# Reading the interface between a minibinder and archease

The target is protein archease from Candidatus Thermoplasmatota: MDYRLFEHTADIGVEAYGSTIEEAFENAAKGMFSIITNGSRIEPKEKRVINLAIDSDEEQVLVDWLSELLYINDVEGLVFGDFKVSIGKEFTGEAWGEKYDREKHGYGTEIKAVTYHMLQIKRNKKGFKIRVLFDI

The starting design is a minibinder of 72 residues: MSEEDRDALRRLVTHVEVALGLALAALADPDGSLTEEERIAIAARQIDYIGRLIERFRQRMAFQRERRRERQ

Modelled complex:
């Protein structure tokens, strides 16, 4: 299981999983865009690269990662379905997707912002679990 | 201010610059394809979007201040 969606009050969140932190970040992005496209198929026609400075706060980097993807969605109208994250001295995230098309991607839910409410990254026996709530 | 914070501020400035450019382009309407109402509506949406970008940054800085207090 890569991720699941959950509701909290009037907002929607993602609980994402991975054997590595990078995989959990990738799956959090998958979950976020499943909200936007109501789970529709997204073809990897265009690539974008996001580079972020890291200062040892993984939860902040997670919010910055998802927020930059939302920015691209807002400005360029792209939706993303495939991701690759590398975390070293710096963060690099690659995303593949396509232009949003209402007939193909339908109506999902607009995300206004990634929030800090309930934000957490936990390690357990199976790997990593991320929880993040979105403002809709 | 950490390098992470400086990087985030630079990204904010860049994002605001893009939104402002789109607002100005809509108001100028160089192709003449928009009504006055459409020009105003597009520009107003960009200004509203700038407001949301600024609010996200304020929340980011508040989170970082809380994290720095917890480490002291």
């Amino acid at each position: 299981m890569d991720y699941r969606l959950f509701e909290h009050t009037a907002d929607i969140g993602v609980e994402a999983y991975g054997s590595t932190i990078e995989e959990a970040f990738e799956n959090a992005a998958k979950g976020m865009f499943s909200i936007i496209t109501n789970g529709s198929r997204i073809e990897p026609k265009e690539k974008r690269v996001i580079n972020l400075a890291i200062d040892s706060d993984e939860e902040q980097v997670l919010v910055d990662w998802l927020s930059e993807l939302l920015y691209i969605n807002d400005v360029e109208g792209l939706v993303f379905g495939d991701f690759k994250v590398s975390i070293g001295k710096e963060f690099t995230g690659e995303a593949w997707g396509e232009k949003y098309d209402r007939e193909k991607h339908g109506y999902g839910t607009e995300i206004k912002a990634v929030t800090y409410h309930m934000l957490q990254i936990k390690r357990n026996k199976k790997g990593f679990k991320i929880r993040v709530l979105f403002d809709i | 201010m950490s390098e992470e914070d400086r990087d985030a501020l630079r990204r904010l400035v860049t994002h605001v610059e893009v939104a402002l450019g789109l607002a100005l382009a809509a108001l100028a309407d160089p192709d003449g394809s928009l009504t006055e109402e459409e020009r105003i509506a597009i520009a107003a949406r960009q200004i509203d979007y700038i407001g949301r970008l600024i609010e996200r940054f304020r929340q980011r800085m508040a989170f970082q201040r809380e994290r720095r207090r917890e480490r002291q």

The binder lays two helices against a target helix that carries acidic E59, D64, E68 and D74, along with Q60, Y71 and V75. On one side lies the target's strand and loop from L52 to D57, and on the other its stretch from K112 to L119.

Nothing here has been measured: both the structures and the effects on binding are a model's predictions. Each variant changes the binder, beginning from the best design so far, and is compared with that design.

## The flanks of the site

Variant 1 changes D to E at position 7, F to R at position 63 and R to Q at position 71. Binder D7 hydrogen-bonds to the backbone of target A53, binder F63 rests on target Y116 and L119, and binder R71 has no lasting contact. Can you tell whether this improves or worsens binding?

Result: It worsens predicted binding. The binder sits differently, and none of the new residues holds a contact. Losing contacts on both flanks may be responsible.

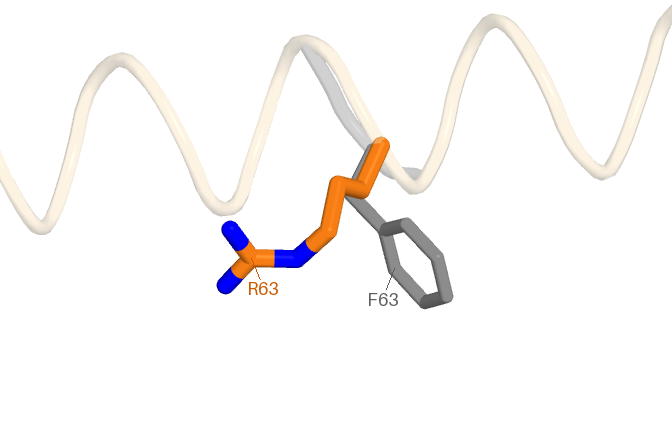
F to R at position 63, with the old binder laid onto the new pose; old side chains are gray, new ones orange and target residues blue, though none is near enough to draw here. In every panel, a dashed line is a polar contact in that particular model; the description keeps to bonds found in a majority of the models.

Variant 2 changes S to H at position 2, R to A at position 56 and F to Q at position 63. Binder S2 and R56 only graze target D55 and A113, respectively, while binder F63 lies against target Y116 and L119. Would binding suffer?

Result: Yes, predicted binding suffers badly, and the model cannot place the binder with confidence. Removing the aromatic ring is a plausible cause, though the changes cannot be separated.

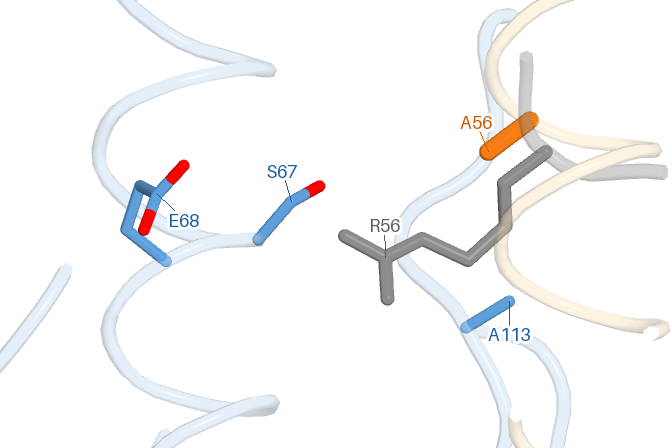
R to A at position 56, with target S67, E68 and A113.

## The central helix and the neighboring loop

Variant 3 changes R to Q at position 60. The arginine leans on target Q60 and forms a salt bridge with target D64. Is this variant going to bind worse?

Result: Yes, far worse by prediction, with no reliable placement. Glutamine can hydrogen-bond but is neutral, which suggests that the positive charge matters.

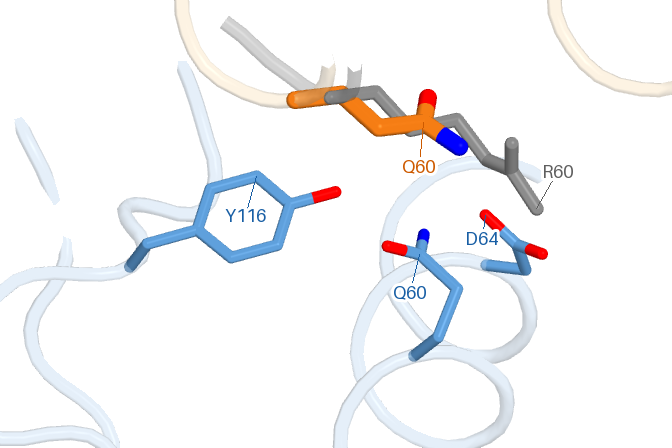
R to Q at position 60, with target Q60, D64 and Y116.

Variant 4 changes E to D at position 4, D to F at position 7 and R to I at position 60. Binder E4 touches target D55 and Q60, close to the like charge of target D64. Binder D7 bonds to target A53, and binder R60 pairs with target D64. Is the effect on affinity positive, negative or null?

Result: Strongly negative in the model, which finds no convincing complex. Losing the arginine could suffice, so little can be inferred about the other changes.

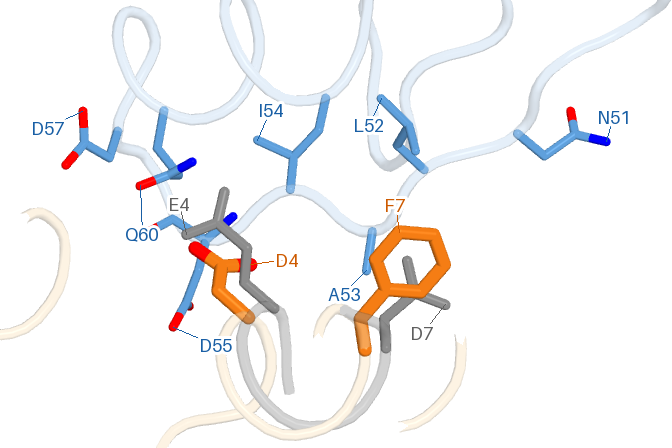
E to D at position 4 and D to F at position 7, laid onto the earlier pose near target A53, I54 and D55.

Variant 5 changes S to Y at position 2, a loop residue that just brushes target D55. Does this tend to improve or spoil binding?

Result: It seems to do neither; predicted binding is about the same, and the starting design stays. The tyrosine finds no stable partner. Binder E4 gains a backbone hydrogen bond to target D55 and binder F63 reaches target E59, while binder Q64 loses its hydrogen bonds to target D57 and Q60. These shifts may cancel.

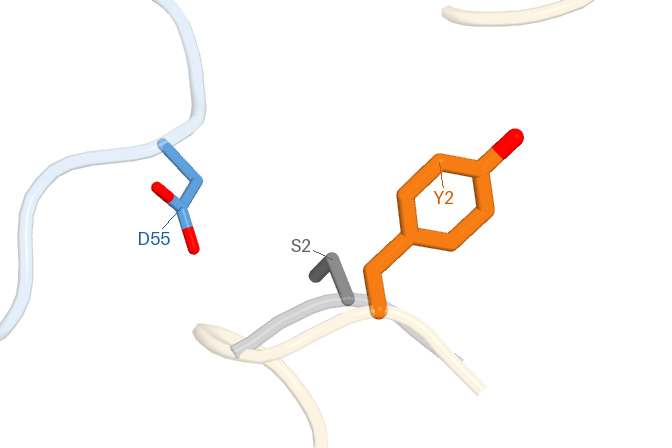
S to Y at position 2, with target D55.

Variant 6 changes R to L at position 60, replacing the partner of target D64 and Q60. Should it go into an affinity-maturation round?

Result: No; it is predicted to undermine binding severely, leaving the binder's position uncertain. Leucine offers hydrocarbon bulk, which apparently cannot stand in for a salt bridge.

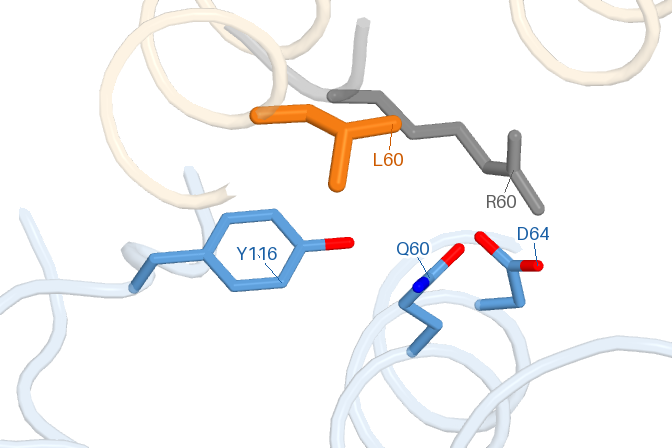
R to L at position 60, with target Q60, D64 and Y116.

Variant 7 changes Q to V at position 59, R to T at position 60 and R to K at position 67, all on the second helix. Binder Q59 skims target Y116, binder R60 pairs with target D64, and binder R67 forms salt bridges with target D57 and E59. Does binding improve or worsen?

Result: Predicted binding worsens greatly, and no dependable arrangement emerges. Lysine preserves the charge at position 67, so the charge lost at position 60 is the likelier cause.

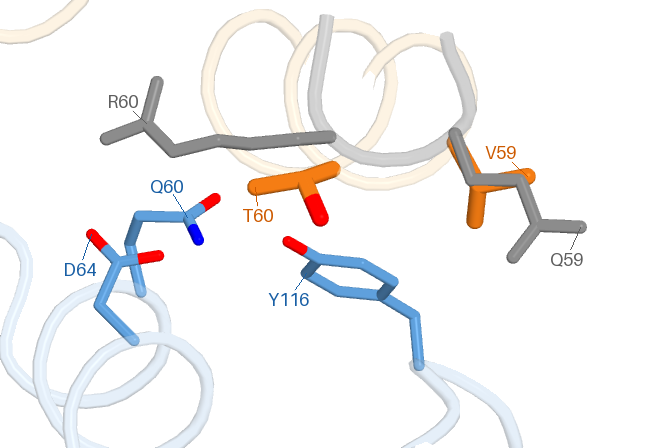
R to T at position 60 and Q to V at position 59, laid onto the earlier pose with target Q60, D64 and Y116.

Variant 8 changes R to A at position 60, shortening the side chain that reaches target Q60 and D64. Would binding suffer?

Result: Yes, modelled binding suffers heavily, with no trustworthy fit. Alanine is unlikely to crowd anything, which points again to the missing arginine interactions.

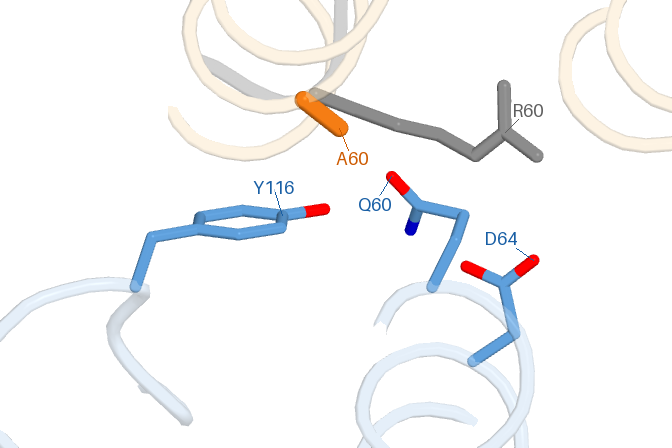
R to A at position 60, laid onto the earlier pose with target Q60, D64 and Y116.

Variant 9 changes E to P at position 3, D to K at position 7 and R to I at position 71. Binder E3 lightly touches target A53 and D55, binder D7 bonds to the backbone of target A53, and binder R71 has no regular partner. Will this variant bind worse?

Result: Yes, it is expected to bind far worse, and its placement is unresolved. Proline may disturb the first helix, and lysine cannot accept a hydrogen bond as aspartate does, but neither change is tested alone.

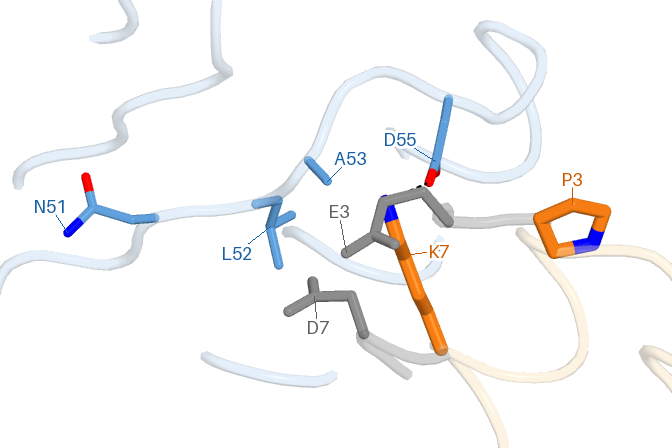
D to K at position 7 and E to P at position 3, with target N51, L52, A53 and D55.

Variant 10 changes E to Q at position 3, E to Y at position 4 and R to Y at position 56. Binder E3 grazes target A53 and D55, binder E4 lies on target D55 and Q60 near D64, and binder R56 brushes target A113. Is the effect on affinity positive, negative or null?

Result: Strongly positive by prediction, making this the best design so far. Binder Y4 lies across target A53, I54 and D55 and hydrogen-bonds to the I54 backbone. Binder Y56 rests on target K112 and A113 and bonds to the K112 backbone. Binder Q3 holds no contact, and binder D7 lets go of target A53. Added packing and less negative charge beside an acidic surface may both help.

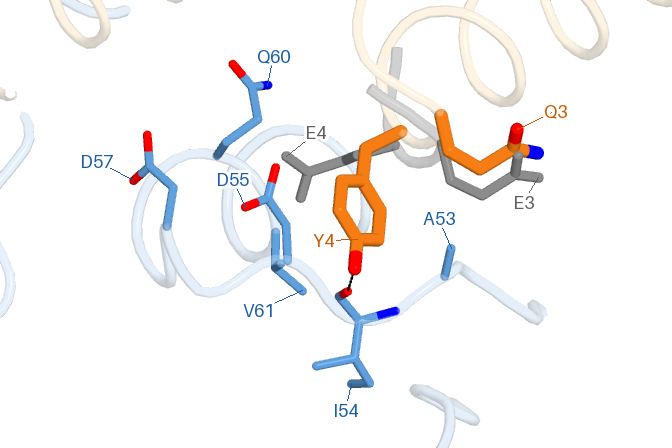
E to Y at position 4 and E to Q at position 3, near target A53, I54, D55 and Q60.

Variant 11 changes Y to E at position 4, exchanging the ring on target A53, I54 and D55 for the original residue. Does this tend to improve or spoil binding?

Result: It spoils predicted binding by a wide margin. The glutamate touches target D55 and makes a backbone hydrogen bond with it, but brings like charges together. This isolates the tyrosine's value, probably a mix of broader packing and avoided repulsion.

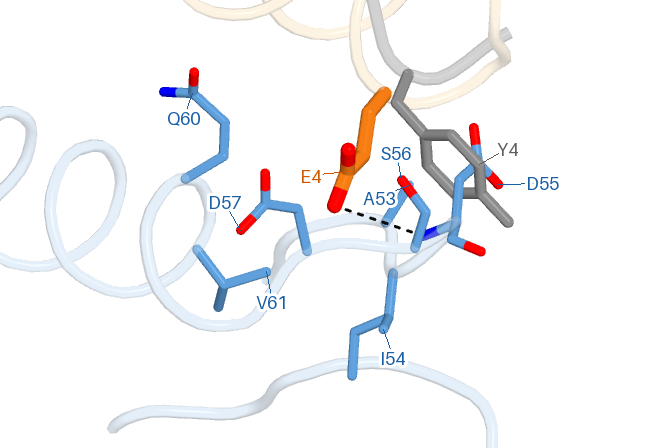
Y to E at position 4, near target A53, I54, D55 and D57.

## Along the central helix and the adjacent strand

Variant 12 changes H to I at position 15 on the first helix. The histidine hydrogen-bonds to target E68 and sits against target Y71. Should this go into affinity maturation?

Result: No; computed binding falls sharply. Isoleucine still touches target Y71 but cannot bond to E68. Binder R11 loses its salt bridge to target D64, and binder Y4 its bond to target I54. New hydrogen bonds from binder Y4 and Y56 to target D64 apparently fail to make up for the disrupted polar network.

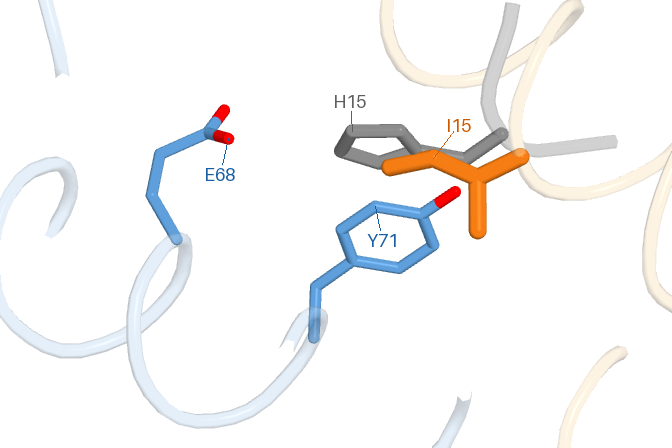
H to I at position 15, with target E68 and Y71.

Variant 13 changes R to D at position 60. Here the arginine touches target Q60 and Y116 as well as pairing with D64. Can you tell whether binding improves or worsens?

Result: It worsens greatly in the model, which settles on no credible complex. Aspartate probably turns attraction to target D64 into repulsion.

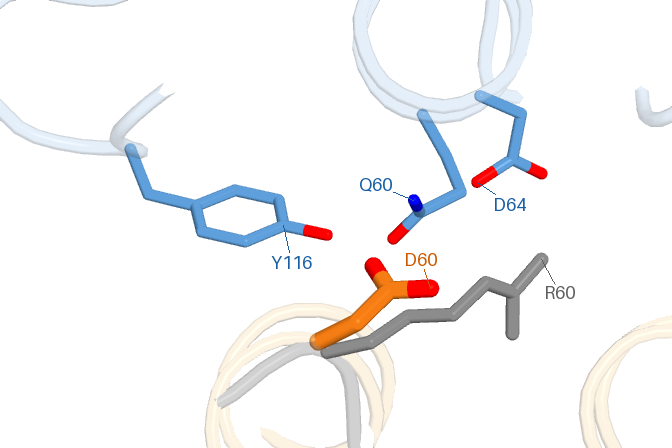
R to D at position 60, laid onto the earlier pose with target Q60, D64 and Y116.

Variant 14 changes Y to Q at position 56. The tyrosine covers target K112 and A113 and bonds to the K112 backbone. Would binding suffer?

Result: No, predicted binding actually improves, and this becomes the best design so far. Binder Q56 hydrogen-bonds to target S67 and the backbone of V114. Binder R52 takes over the bond to target K112, and binder V18 and L22 meet target V75, although binder Y49 loses its hydrogen bond to target D74. The slimmer amide may fit better between the target's helix and strand.

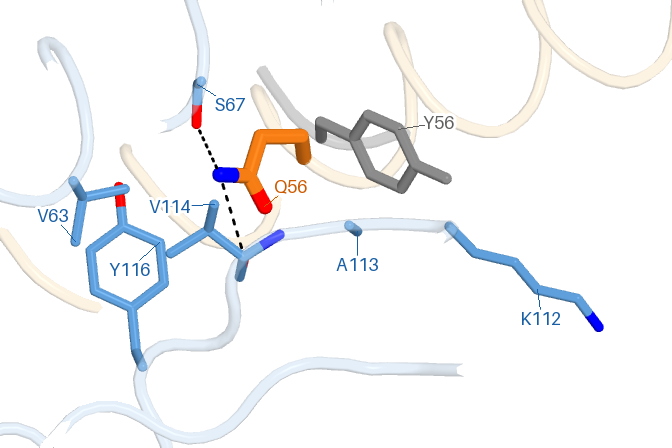
Y to Q at position 56, near target S67, K112, A113 and V114.

## The nonpolar patches around the rim

Variant 15 changes L to R at position 22, R to K at position 52 and F to A at position 63. Binder L22 touches target V75, binder R52 bonds to the backbone of target K112, and binder F63 covers target Y116 and L119. Is this variant going to bind worse?

Result: Yes, far worse by prediction, with no clear docking position. Losing nonpolar contact at both ends of the interface is a likely reason, though no single change can be blamed.

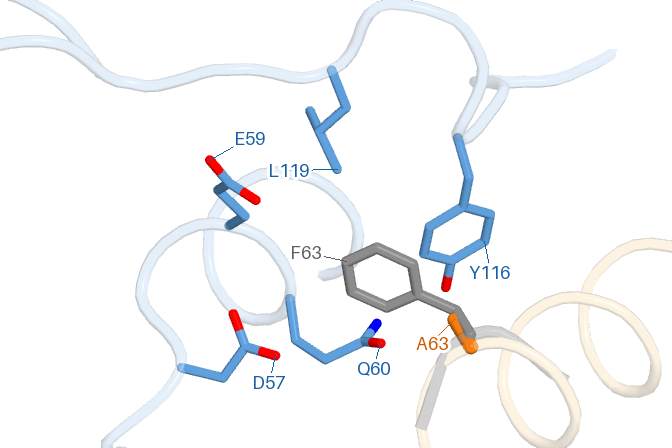
F to A at position 63, laid onto the earlier pose near target E59, Y116 and L119.

Variant 16 changes R to E at position 60, F to Y at position 63 and Q to L at position 64. Binder R60 pairs with target D64, binder F63 rests on target Y116 and L119, and binder Q64 hydrogen-bonds to target D57 and Q60. Is the effect on affinity positive, negative or null?

Result: The computed effect is strongly negative, and the binder cannot be reliably placed. The charge reversal could explain this alone, leaving tyrosine's suitability at position 63 open.

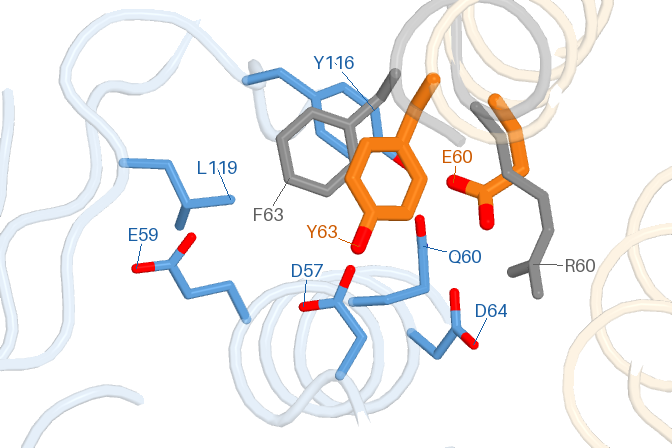
F to Y at position 63 and R to E at position 60, laid onto the earlier pose near target D64, Y116 and L119.

Variant 17 changes Y to E at position 4, now with glutamine at position 56. The tyrosine still spans target A53 to D55 and bonds to the I54 backbone. Does this tend to improve or spoil binding?

Result: It badly spoils modelled binding. The glutamate touches target D55 but sits near the negative charges of both D55 and D64, and binder L22 leaves target V75. Repulsion and reduced packing again seem likely causes.

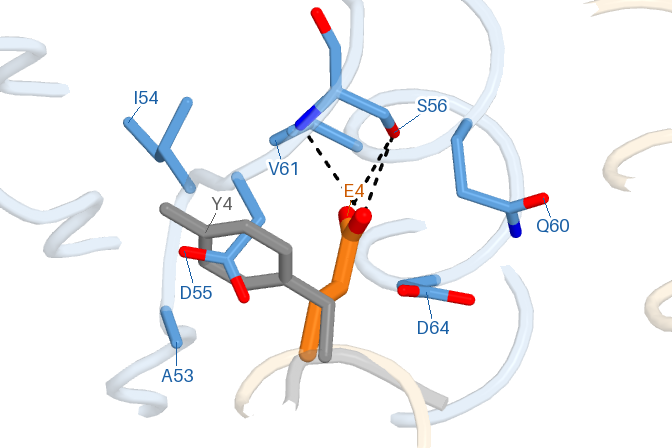
Y to E at position 4, near target A53, I54, D55 and D64.

Variant 18 changes F to I at position 63, where the ring meets target Y116 and L119. Should this go into affinity maturation?

Result: No; it is expected to weaken binding greatly, and no well-defined complex results. Being nonpolar appears insufficient here, perhaps because branched isoleucine lacks the ring's reach and flat face.

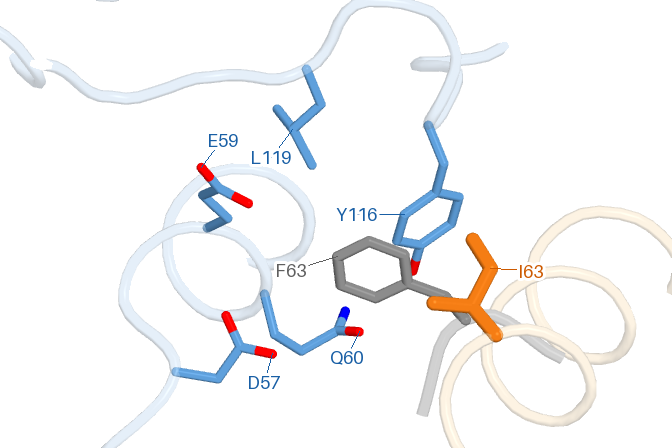
F to I at position 63, laid onto the earlier pose near target E59, Y116 and L119.

Variant 19 changes Y to F at position 49 on the second helix, where the tyrosine lies against target Y71 and D74. Does this improve or worsen binding?

Result: It improves predicted binding, and the change is kept. Phenylalanine preserves the packing, while binder Q46 gains a hydrogen bond to target D74. The tyrosine had already lost its own bond to that aspartate, so removing the hydroxyl may cost little and make room for the glutamine.

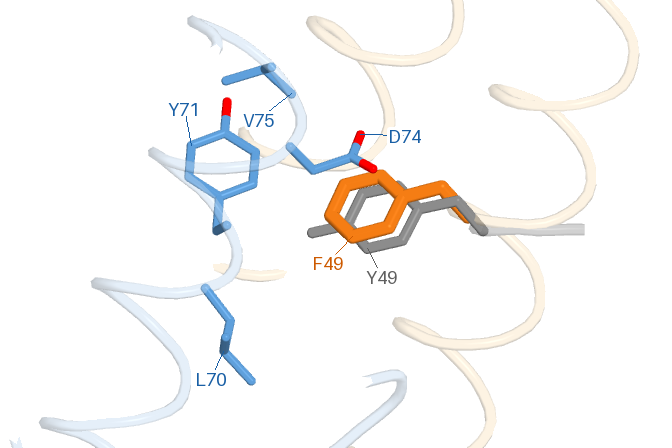
Y to F at position 49, with target L70, Y71, D74 and V75.

## The whole interface

Variant 19 is the best design overall, predicted to bind far better than the start: MSQYDRDALRRLVTHVEVALGLALAALADPDGSLTEEERIAIAARQIDFIGRLIEQFRQRMAFQRERRRERQ

It carries E to Q at position 3, E to Y at position 4, Y to F at position 49 and R to Q at position 56.

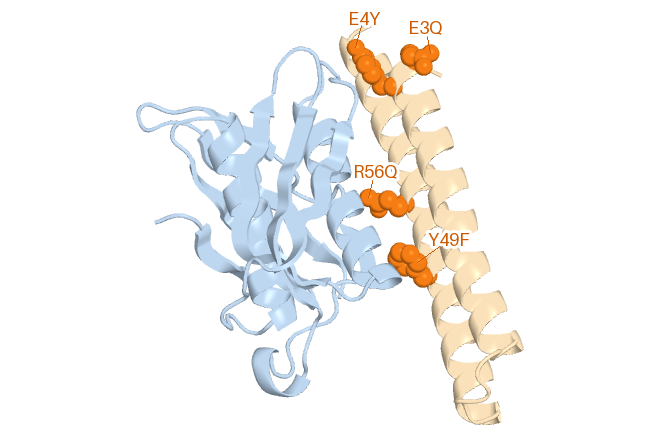
The final complex, with the target pale blue, the binder pale orange and side chains that differ from the start as orange spheres.

Against the target's acidic center, the predictions favor positive and hydrogen-bonding side chains. The clearest case is binder R60 opposite target D64, followed by binder H15 at target E68. Binder R11, R52 and R67 also form salt bridges, though none is tested alone. At binder position 56, glutamine is preferred to tyrosine, apparently because it links target S67 and V114.

Around the rim, the predictions favor aromatic rings: binder Y4 on target A53 to D55, binder F49 on target Y71 and D74, and binder F63 on target Y116 and L119. They argue against acidic residues at binder positions 4 and 60, neutral replacements for binder R60, and isoleucine in place of binder H15 or F63.